Nanobody variants against a bacterial HMA domain

One phenylalanine marks the site we are looking at. It sits on a strand of our target, a bacterial HMA domain-containing protein, with an acidic residue on either side and a helix nearby.

Here is the target: MIEFTIPDMTCGHCVSAISEALTAVDENCEIEFDLLNHQITVNSHNTPQQLINALTEAGYPPTISDN

And here is the starting nanobody: EVKLVESGGGLVQPGGSLRLSCAASGGNGAIIYEGWYRQTPGKQRDLVADIDPDGNIRYGDSVKGRFTISRDNTKNTVYLQMNSLKPEDTAVYYCARLLVWPRGGRLIVTYYWGQGTQVTVSS

Folding the sequences together gives this model.
Amino acid sequence: MIEFTIPDMTCGHCVSAISEALTAVDENCEIEFDLLNHQITVNSHNTPQQLINALTEAGYPPTISDN
Amino acid sequence: EVKLVESGGGLVQPGGSLRLSCAASGGNGAIIYEGWYRQTPGKQRDLVADIDPDGNIRYGDSVKGRFTISRDNTKNTVYLQMNSLKPEDTAVYYCARLLVWPRGGRLIVTYYWGQGTQVTVSS
């Protein structure tokens, strides 16, 4: 599980775009959205860098959240 | 829990037609996408067709003009009409839904998949 902070994730419309980007990389991933804190948690078999690349290409560049 | 059941697959000759159905039951999530994917052995699943909540439809490039996706909201069922079938359409076809649902003040997103139905196009 990896937690990402995504500053550009500001509303519910981002949920479908981010979900499409991540599920294109890992069709079996589970994504938890915390819209208030601009964070997602991703449970995936793919590497963090693959997930970061997908999110960035979708227009939602992330940072890995601490801890 | 969401349950997806595909039907309508089978063996058909080139140029033939099949109609796949996917009946969904259970769950309380909102749909982001619902539709059909296919997979041949040794390859990744490919998008065949899907529909979003606004009714926008996407098709894979190799099926445009031959396949038609539709849904019947009263039966909670999605259909794939496959016409002009070719041997390269041979695959396992999966019904899928990308759902979002609330949990503890957060939103959970994941795909749910049916069991798959085999479509074989051969003389």

That residue is the target's Phe33, between Glu32 and Asp34. The binder's CDR3 loop runs along this strand, backbone to backbone, while CDR1 and CDR2 meet the helix around the target's Ser16 and Glu20. We number each chain sequentially, without an antibody scheme. All structures and effects on binding here are computed estimates that no experiment has tested. Each mutant is built on, and compared with, the best design so far.

Mutant 1. We begin with two CDR3 swaps, R106Y and T110F. The binder's Arg106 forms salt bridges with the target's Glu32 and Asp34, while its Thr110 hydrogen-bonds to the backbone of target Cys29 and rests against Glu30. The pair ranks worse, and no reliable bound structure emerges. Losing a positive charge beside two acids may matter, but either swap could be responsible.

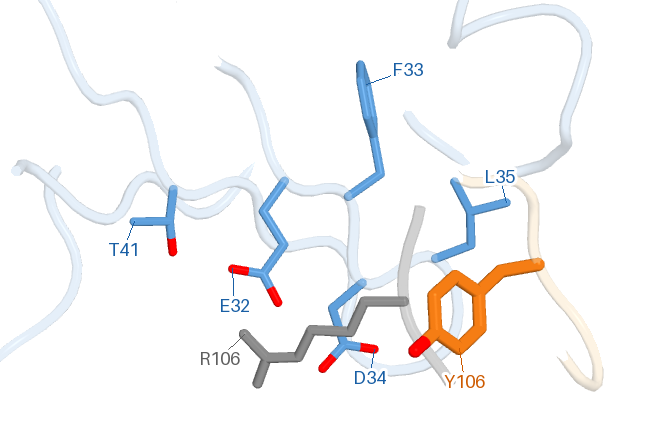
R106Y laid onto the earlier pose near target Glu32, Phe33 and Asp34, with the old side chain gray, the new one orange and target residues blue. Dashes in these pictures mark polar contacts in a single prediction; some don't hold up in repeat predictions, and the text doesn't count them.

Mutant 2. Next come L107N and Y111A, also in CDR3. Leu107 makes a backbone hydrogen bond with the target's Phe33, and Tyr111 lies against Thr23 on the target helix. Together the swaps are predicted to be harmful. The binder's placement is uncertain, so we can only suspect that the loss of nonpolar surface is the cost.

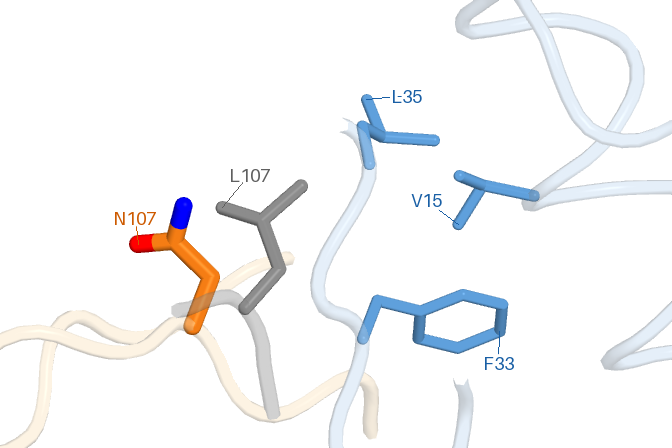
L107N beside the target's Val15, Phe33 and Leu35.

Mutant 3. Now take T110H alone, replacing the threonine that touches the target's Cys29 and Glu30. This ranks worse, with no dependable contacts to inspect. Perhaps a rigid, mostly neutral ring fits poorly at this end of the strand.

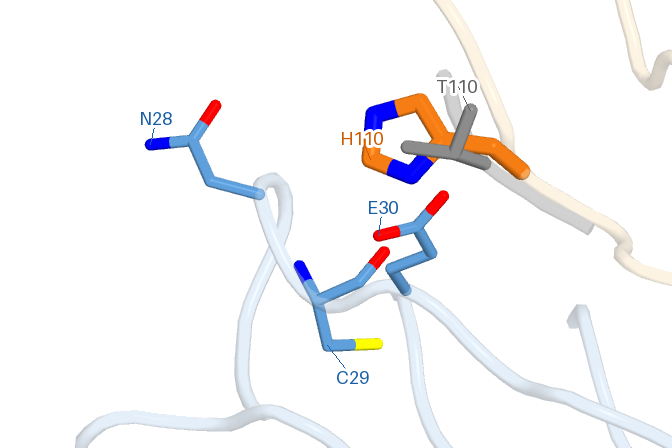
T110H beside the target's Asn28, Cys29 and Glu30.

Mutant 4. V109M changes a CDR3 valine that pairs its backbone with the target's Ile31 and leans on Phe33. The swap is predicted to be harmful, and the complex is poorly defined. Valine is compact and favors strands, so a longer, more flexible methionine may disturb the pairing.

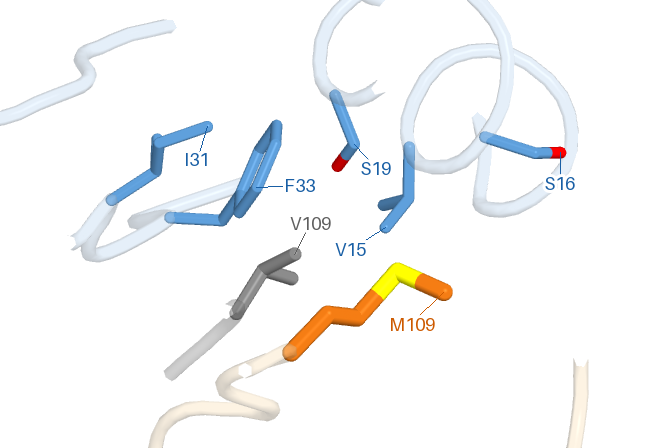
V109M laid onto the earlier pose near target Ser19, Ile31 and Phe33.

Mutant 5. Here L107I comes with T110Y, changing the residues that hydrogen-bond to the target backbone at Phe33 and Cys29. The mutant ranks worse and cannot be placed with confidence. A ring at binder position 110 is again a suspect, although we cannot separate it from the isoleucine.

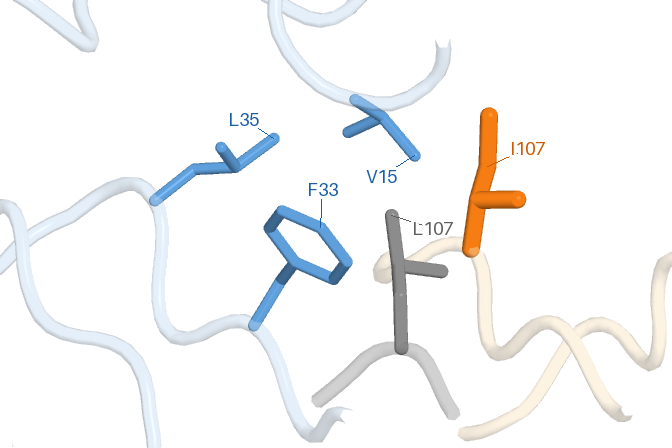
L107I laid onto the earlier pose near target Val15, Phe33 and Leu35.

Mutant 6. Y33N takes us into CDR1, with L107F alongside in CDR3. The binder's Tyr33 lies against the target's Glu20 and hydrogen-bonds to it, while Leu107 pairs with target Phe33. The combination is predicted to be harmful, leaving no trustworthy pose. Asparagine may be too short to reach the glutamate, or the new ring may crowd the strand.

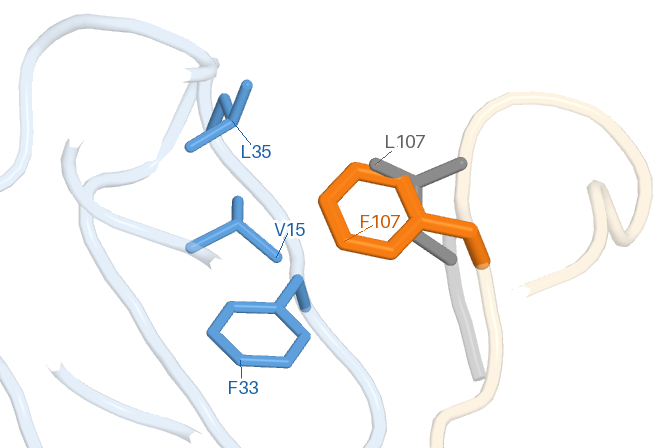
L107F beside the target's Val15, Phe33 and Leu35.

Mutant 7. Consider R103K with V109Y, both in CDR3. Arg103 only grazes the target's Glu30 and Glu32, whereas Val109 sits directly on the target strand at Ile31 and Phe33. This one ranks worse, and its contacts are unresolved. Lysine preserves the charge, so the bulky tyrosine seems the likelier cause, though neither swap is isolated.

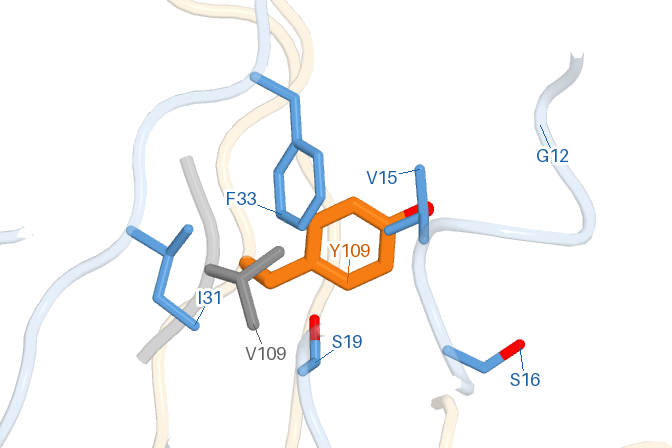
V109Y laid onto the earlier pose near target Val15, Ser19, Ile31 and Phe33.

Mutant 8. L98D replaces a CDR3 leucine that lightly brushes the target's Ser19 and Thr23, and R106G replaces the arginine bridging to target Glu32 and Asp34. The prediction is that the pair is harmful, with no clear binding arrangement. Both swaps make the binder more negative, which plausibly suits this acidic surface poorly.

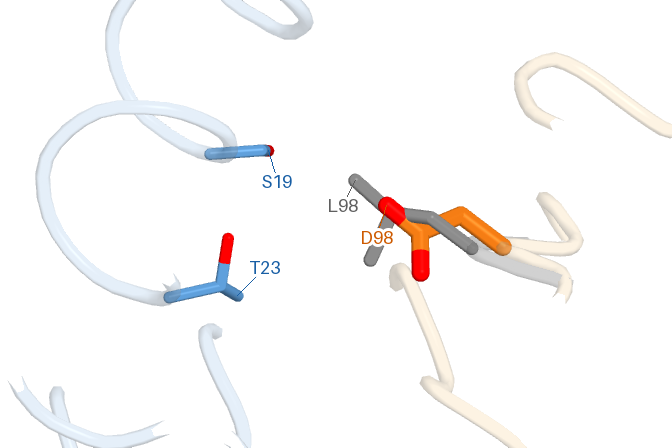
L98D laid onto the earlier pose near target Ser19 and Thr23.

Mutant 9. R106Q lets us look at that arginine, and its salt bridges to the target's Glu32 and Asp34, on its own. Glutamine ranks worse. We have no credible pose, but since glutamine is still fairly long and polar, the missing charge is a reasonable explanation.

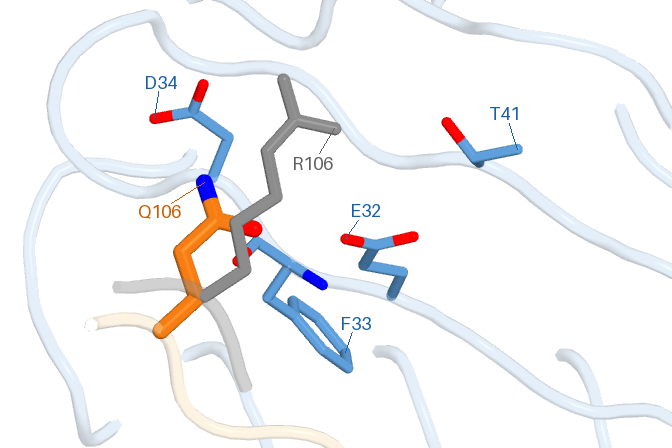
R106Q laid onto the earlier pose near target Glu32, Phe33 and Asp34.

Mutant 10. L107V shortens the residue whose backbone pairs with the target's Phe33. It is predicted to be harmful, and the docking is uncertain. Valine could make the same backbone bond, so that contact does not explain the result. The shape of the leucine side chain may matter too.

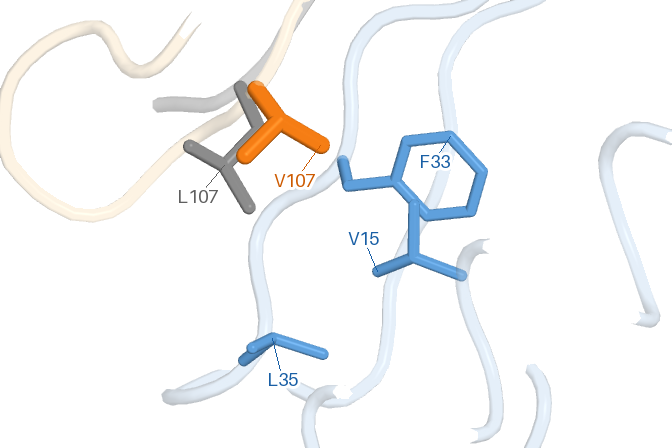
L107V beside the target's Val15, Phe33 and Leu35.

Mutant 11. Back in CDR1, Y33I replaces the tyrosine that hydrogen-bonds to the target's Glu20. The mutant ranks worse, without a well-defined complex. Isoleucine has no polar group to offer a carboxylate, which may be the problem.

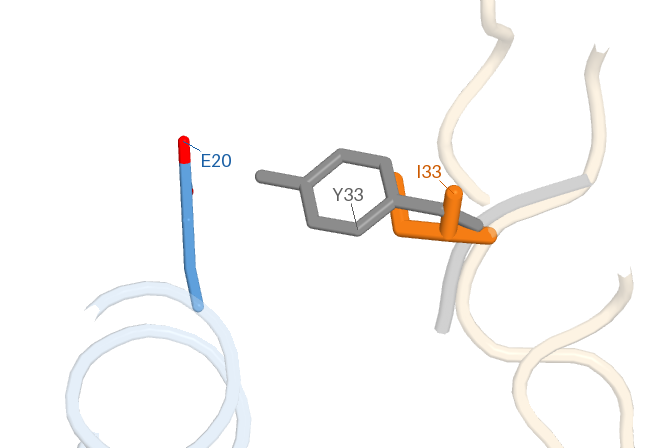
Y33I laid onto the earlier pose near target Glu20.

Mutant 12. L107M puts an unbranched side chain of similar size on the residue paired with the target's Phe33. This swap is predicted to be harmful, and its contacts cannot be read reliably. Being hydrophobic is apparently not enough here. The starting nanobody remains the best design so far.

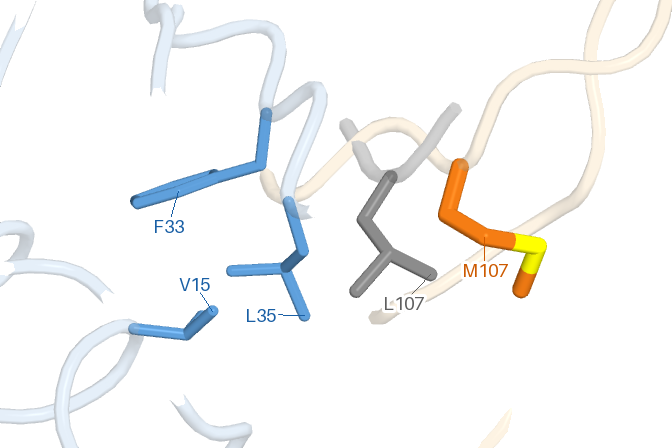
L107M beside the target's Val15, Phe33 and Leu35.

Mutant 13. T110R changes the threonine that bonds to the backbone of the target's Cys29 and rests on Glu30. It ranks far better, and we carry it forward. Arg110 still lies against Glu30 but gives up the hydrogen bond, and the binder's Arg103 gains a salt bridge to that same glutamate. So the threonine's bond appears dispensable. A flexible, positive side chain probably suits this acidic patch in a way the rings do not.

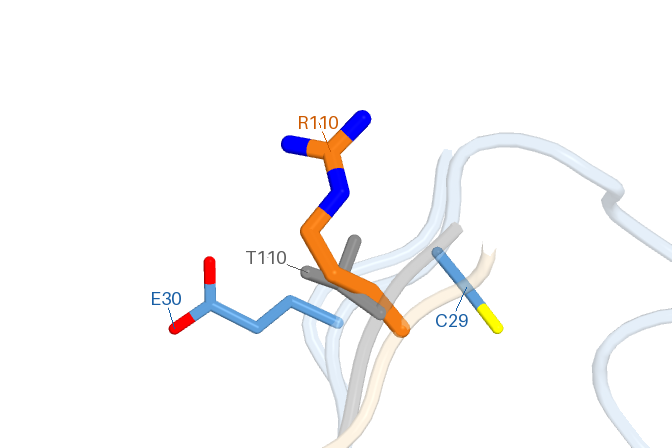
T110R beside the target's Cys29 and Glu30.

Mutant 14. On that background come R106K and Y111K. Arg106 here touches the target's Glu32, Phe33 and Asp34, bridging to both acids, and Tyr111 lies on target Thr23. The pair is predicted to be helpful, and both swaps stay. Lys106 touches both acids but keeps a salt bridge only with Glu32. Lys111 just skims the target's Glu27, and the binder's Val109 gains contact with target Ser19. The added positive charge may be what helps, but we cannot credit either lysine alone.

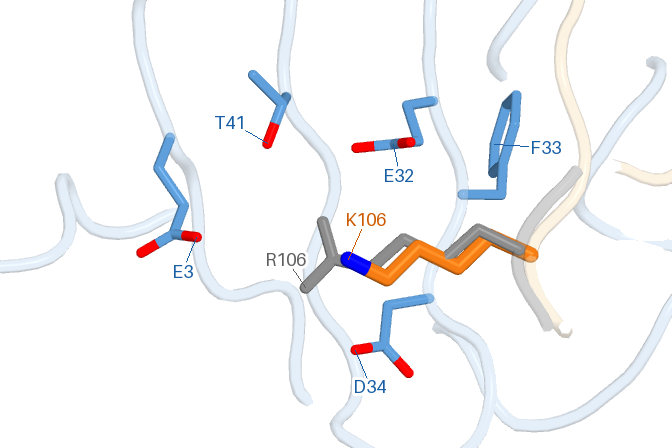
R106K beside the target's Glu32, Phe33 and Asp34.

Mutant 15. R58H replaces the CDR2 arginine that forms a salt bridge with the target's Glu20, and L107H replaces the leucine paired with target Phe33. The result ranks far worse, with no convincing pose. Histidine is mostly uncharged and would probably give up the salt bridge, while the leucine has already been sensitive to change. Both swaps may contribute.

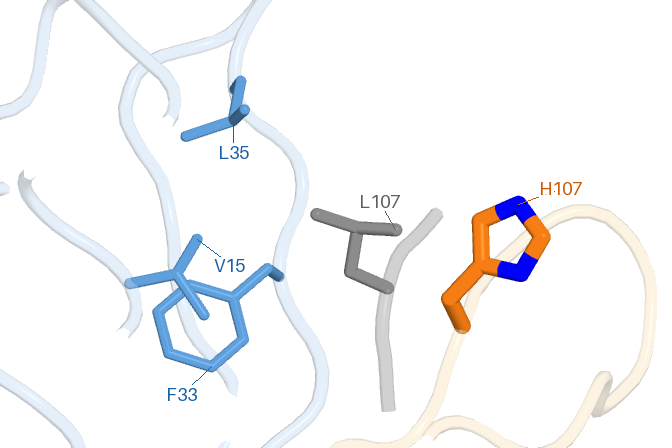
L107H beside the target's Val15, Phe33 and Leu35.

Mutant 16. L98S puts a small polar residue in place of the CDR3 leucine that now rests on the target's Ser19. It ranks worse. Yet Ser98 hydrogen-bonds to target Glu20, and target Ser16 gains a backbone hydrogen bond from the binder's Ile32 and a contact with its Pro53. These gains do not explain the outcome. Possibly the leucine's packing is worth more than polar bonds that must compete with water.

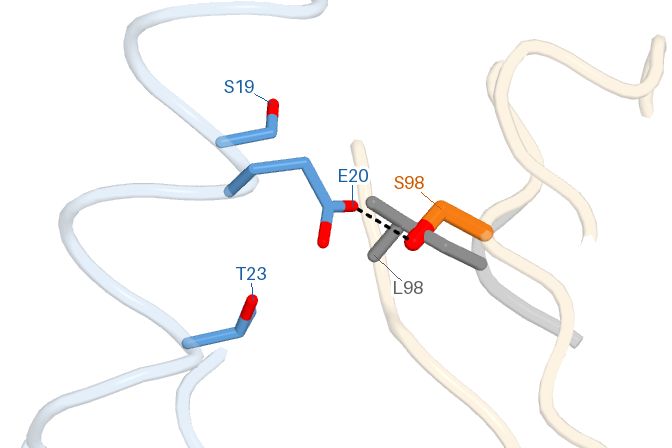
L98S beside the target's Ser19, Glu20 and Thr23.

Mutant 17. Y33R returns us to the CDR1 tyrosine that lies against the target's Glu20 and hydrogen-bonds to it. The swap is predicted to be helpful and joins the best design so far. Arg33 stays against Glu20, though with neither a hydrogen bond nor a salt bridge in the model. The binder's Leu98 now also touches Glu20, and its Val109 packs against target Ile31. General attraction to the acidic surface and closer packing nearby are plausible reasons.

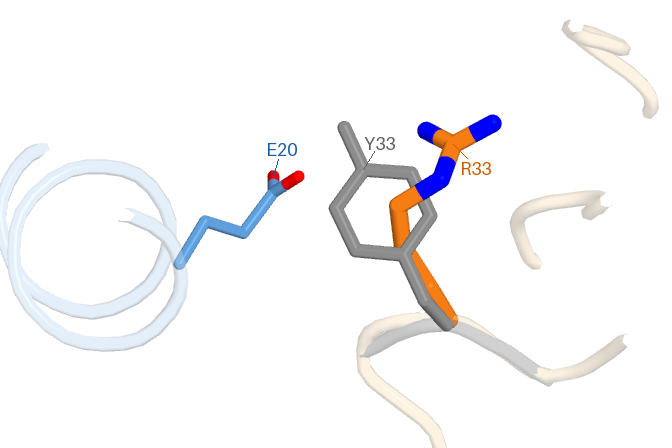
Y33R beside the target's Glu20.

Mutant 18. L107G removes the side chain from the residue paired with the target's Phe33. This mutant ranks worse. The backbone bond survives, and new contacts appear: binder Ile32 with target Glu20, binder Val100 with target Phe33, and a backbone bond between binder Gly105 and target Leu35. But the binder's Arg103 loses its salt bridge to target Glu30, and its Lys106 loses both packing and salt bridge with target Glu32. Leucine may help hold the loop in a shape that presents those charges.

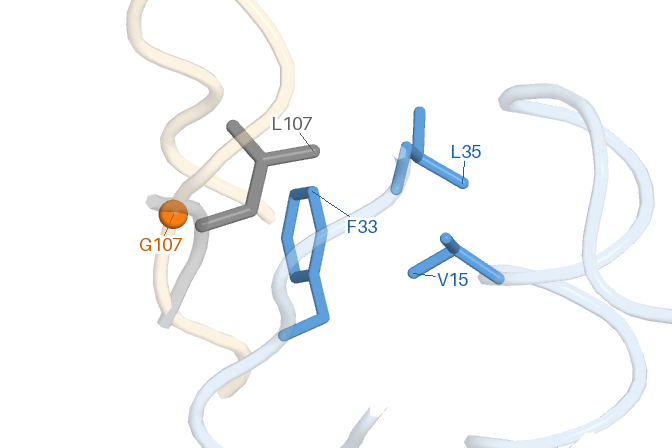
L107G beside the target's Val15, Phe33 and Leu35.

The best design overall is therefore mutant 17, which carries Y33R, R106K, T110R and Y111K. It ranks far better than the start, and its interface is predicted with moderate confidence.

Here is its sequence: EVKLVESGGGLVQPGGSLRLSCAASGGNGAIIREGWYRQTPGKQRDLVADIDPDGNIRYGDSVKGRFTISRDNTKNTVYLQMNSLKPEDTAVYYCARLLVWPRGGKLIVRKYWGQGTQVTVSS

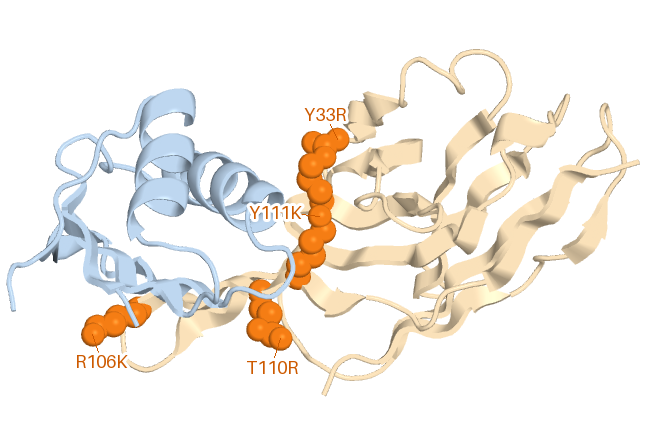
The whole final complex, with the target pale blue, the binder pale orange and the side chains that differ from the start as orange spheres.

So what does this target want from a binder? The predictions favor a CDR3 that pairs with its strand, binder Leu107 to target Phe33 and binder Val109 to target Ile31, with Ile108 between them lying across the target's Glu30 and Glu32. They prefer leucine at 107, compact valine at 109, and leucine over serine at 98, against the helix. At the edges, the binder's Ile32 meets target Ser16, its Lys111 ends up on target Thr23, and its framework Trp113 meets target Glu27.

Around that core, the predictions favor long, positive side chains. The binder's Arg33 and Arg58 face the target's Glu20, Arg45 faces Glu27, and Arg103 and Lys106 face the acids of the strand. Arginine at binder position 110 brings the largest predicted gain, perhaps indirectly, since it is not among the final model's main contacts.

What they disfavor in the binder is a ring at 110, extra bulk at 109, a neutral residue at 106, a short uncharged one at 33, and every replacement tried for Leu107. And they do not reward new contacts for their own sake: the mutants that gain hydrogen bonds while giving up a leucine still rank worse.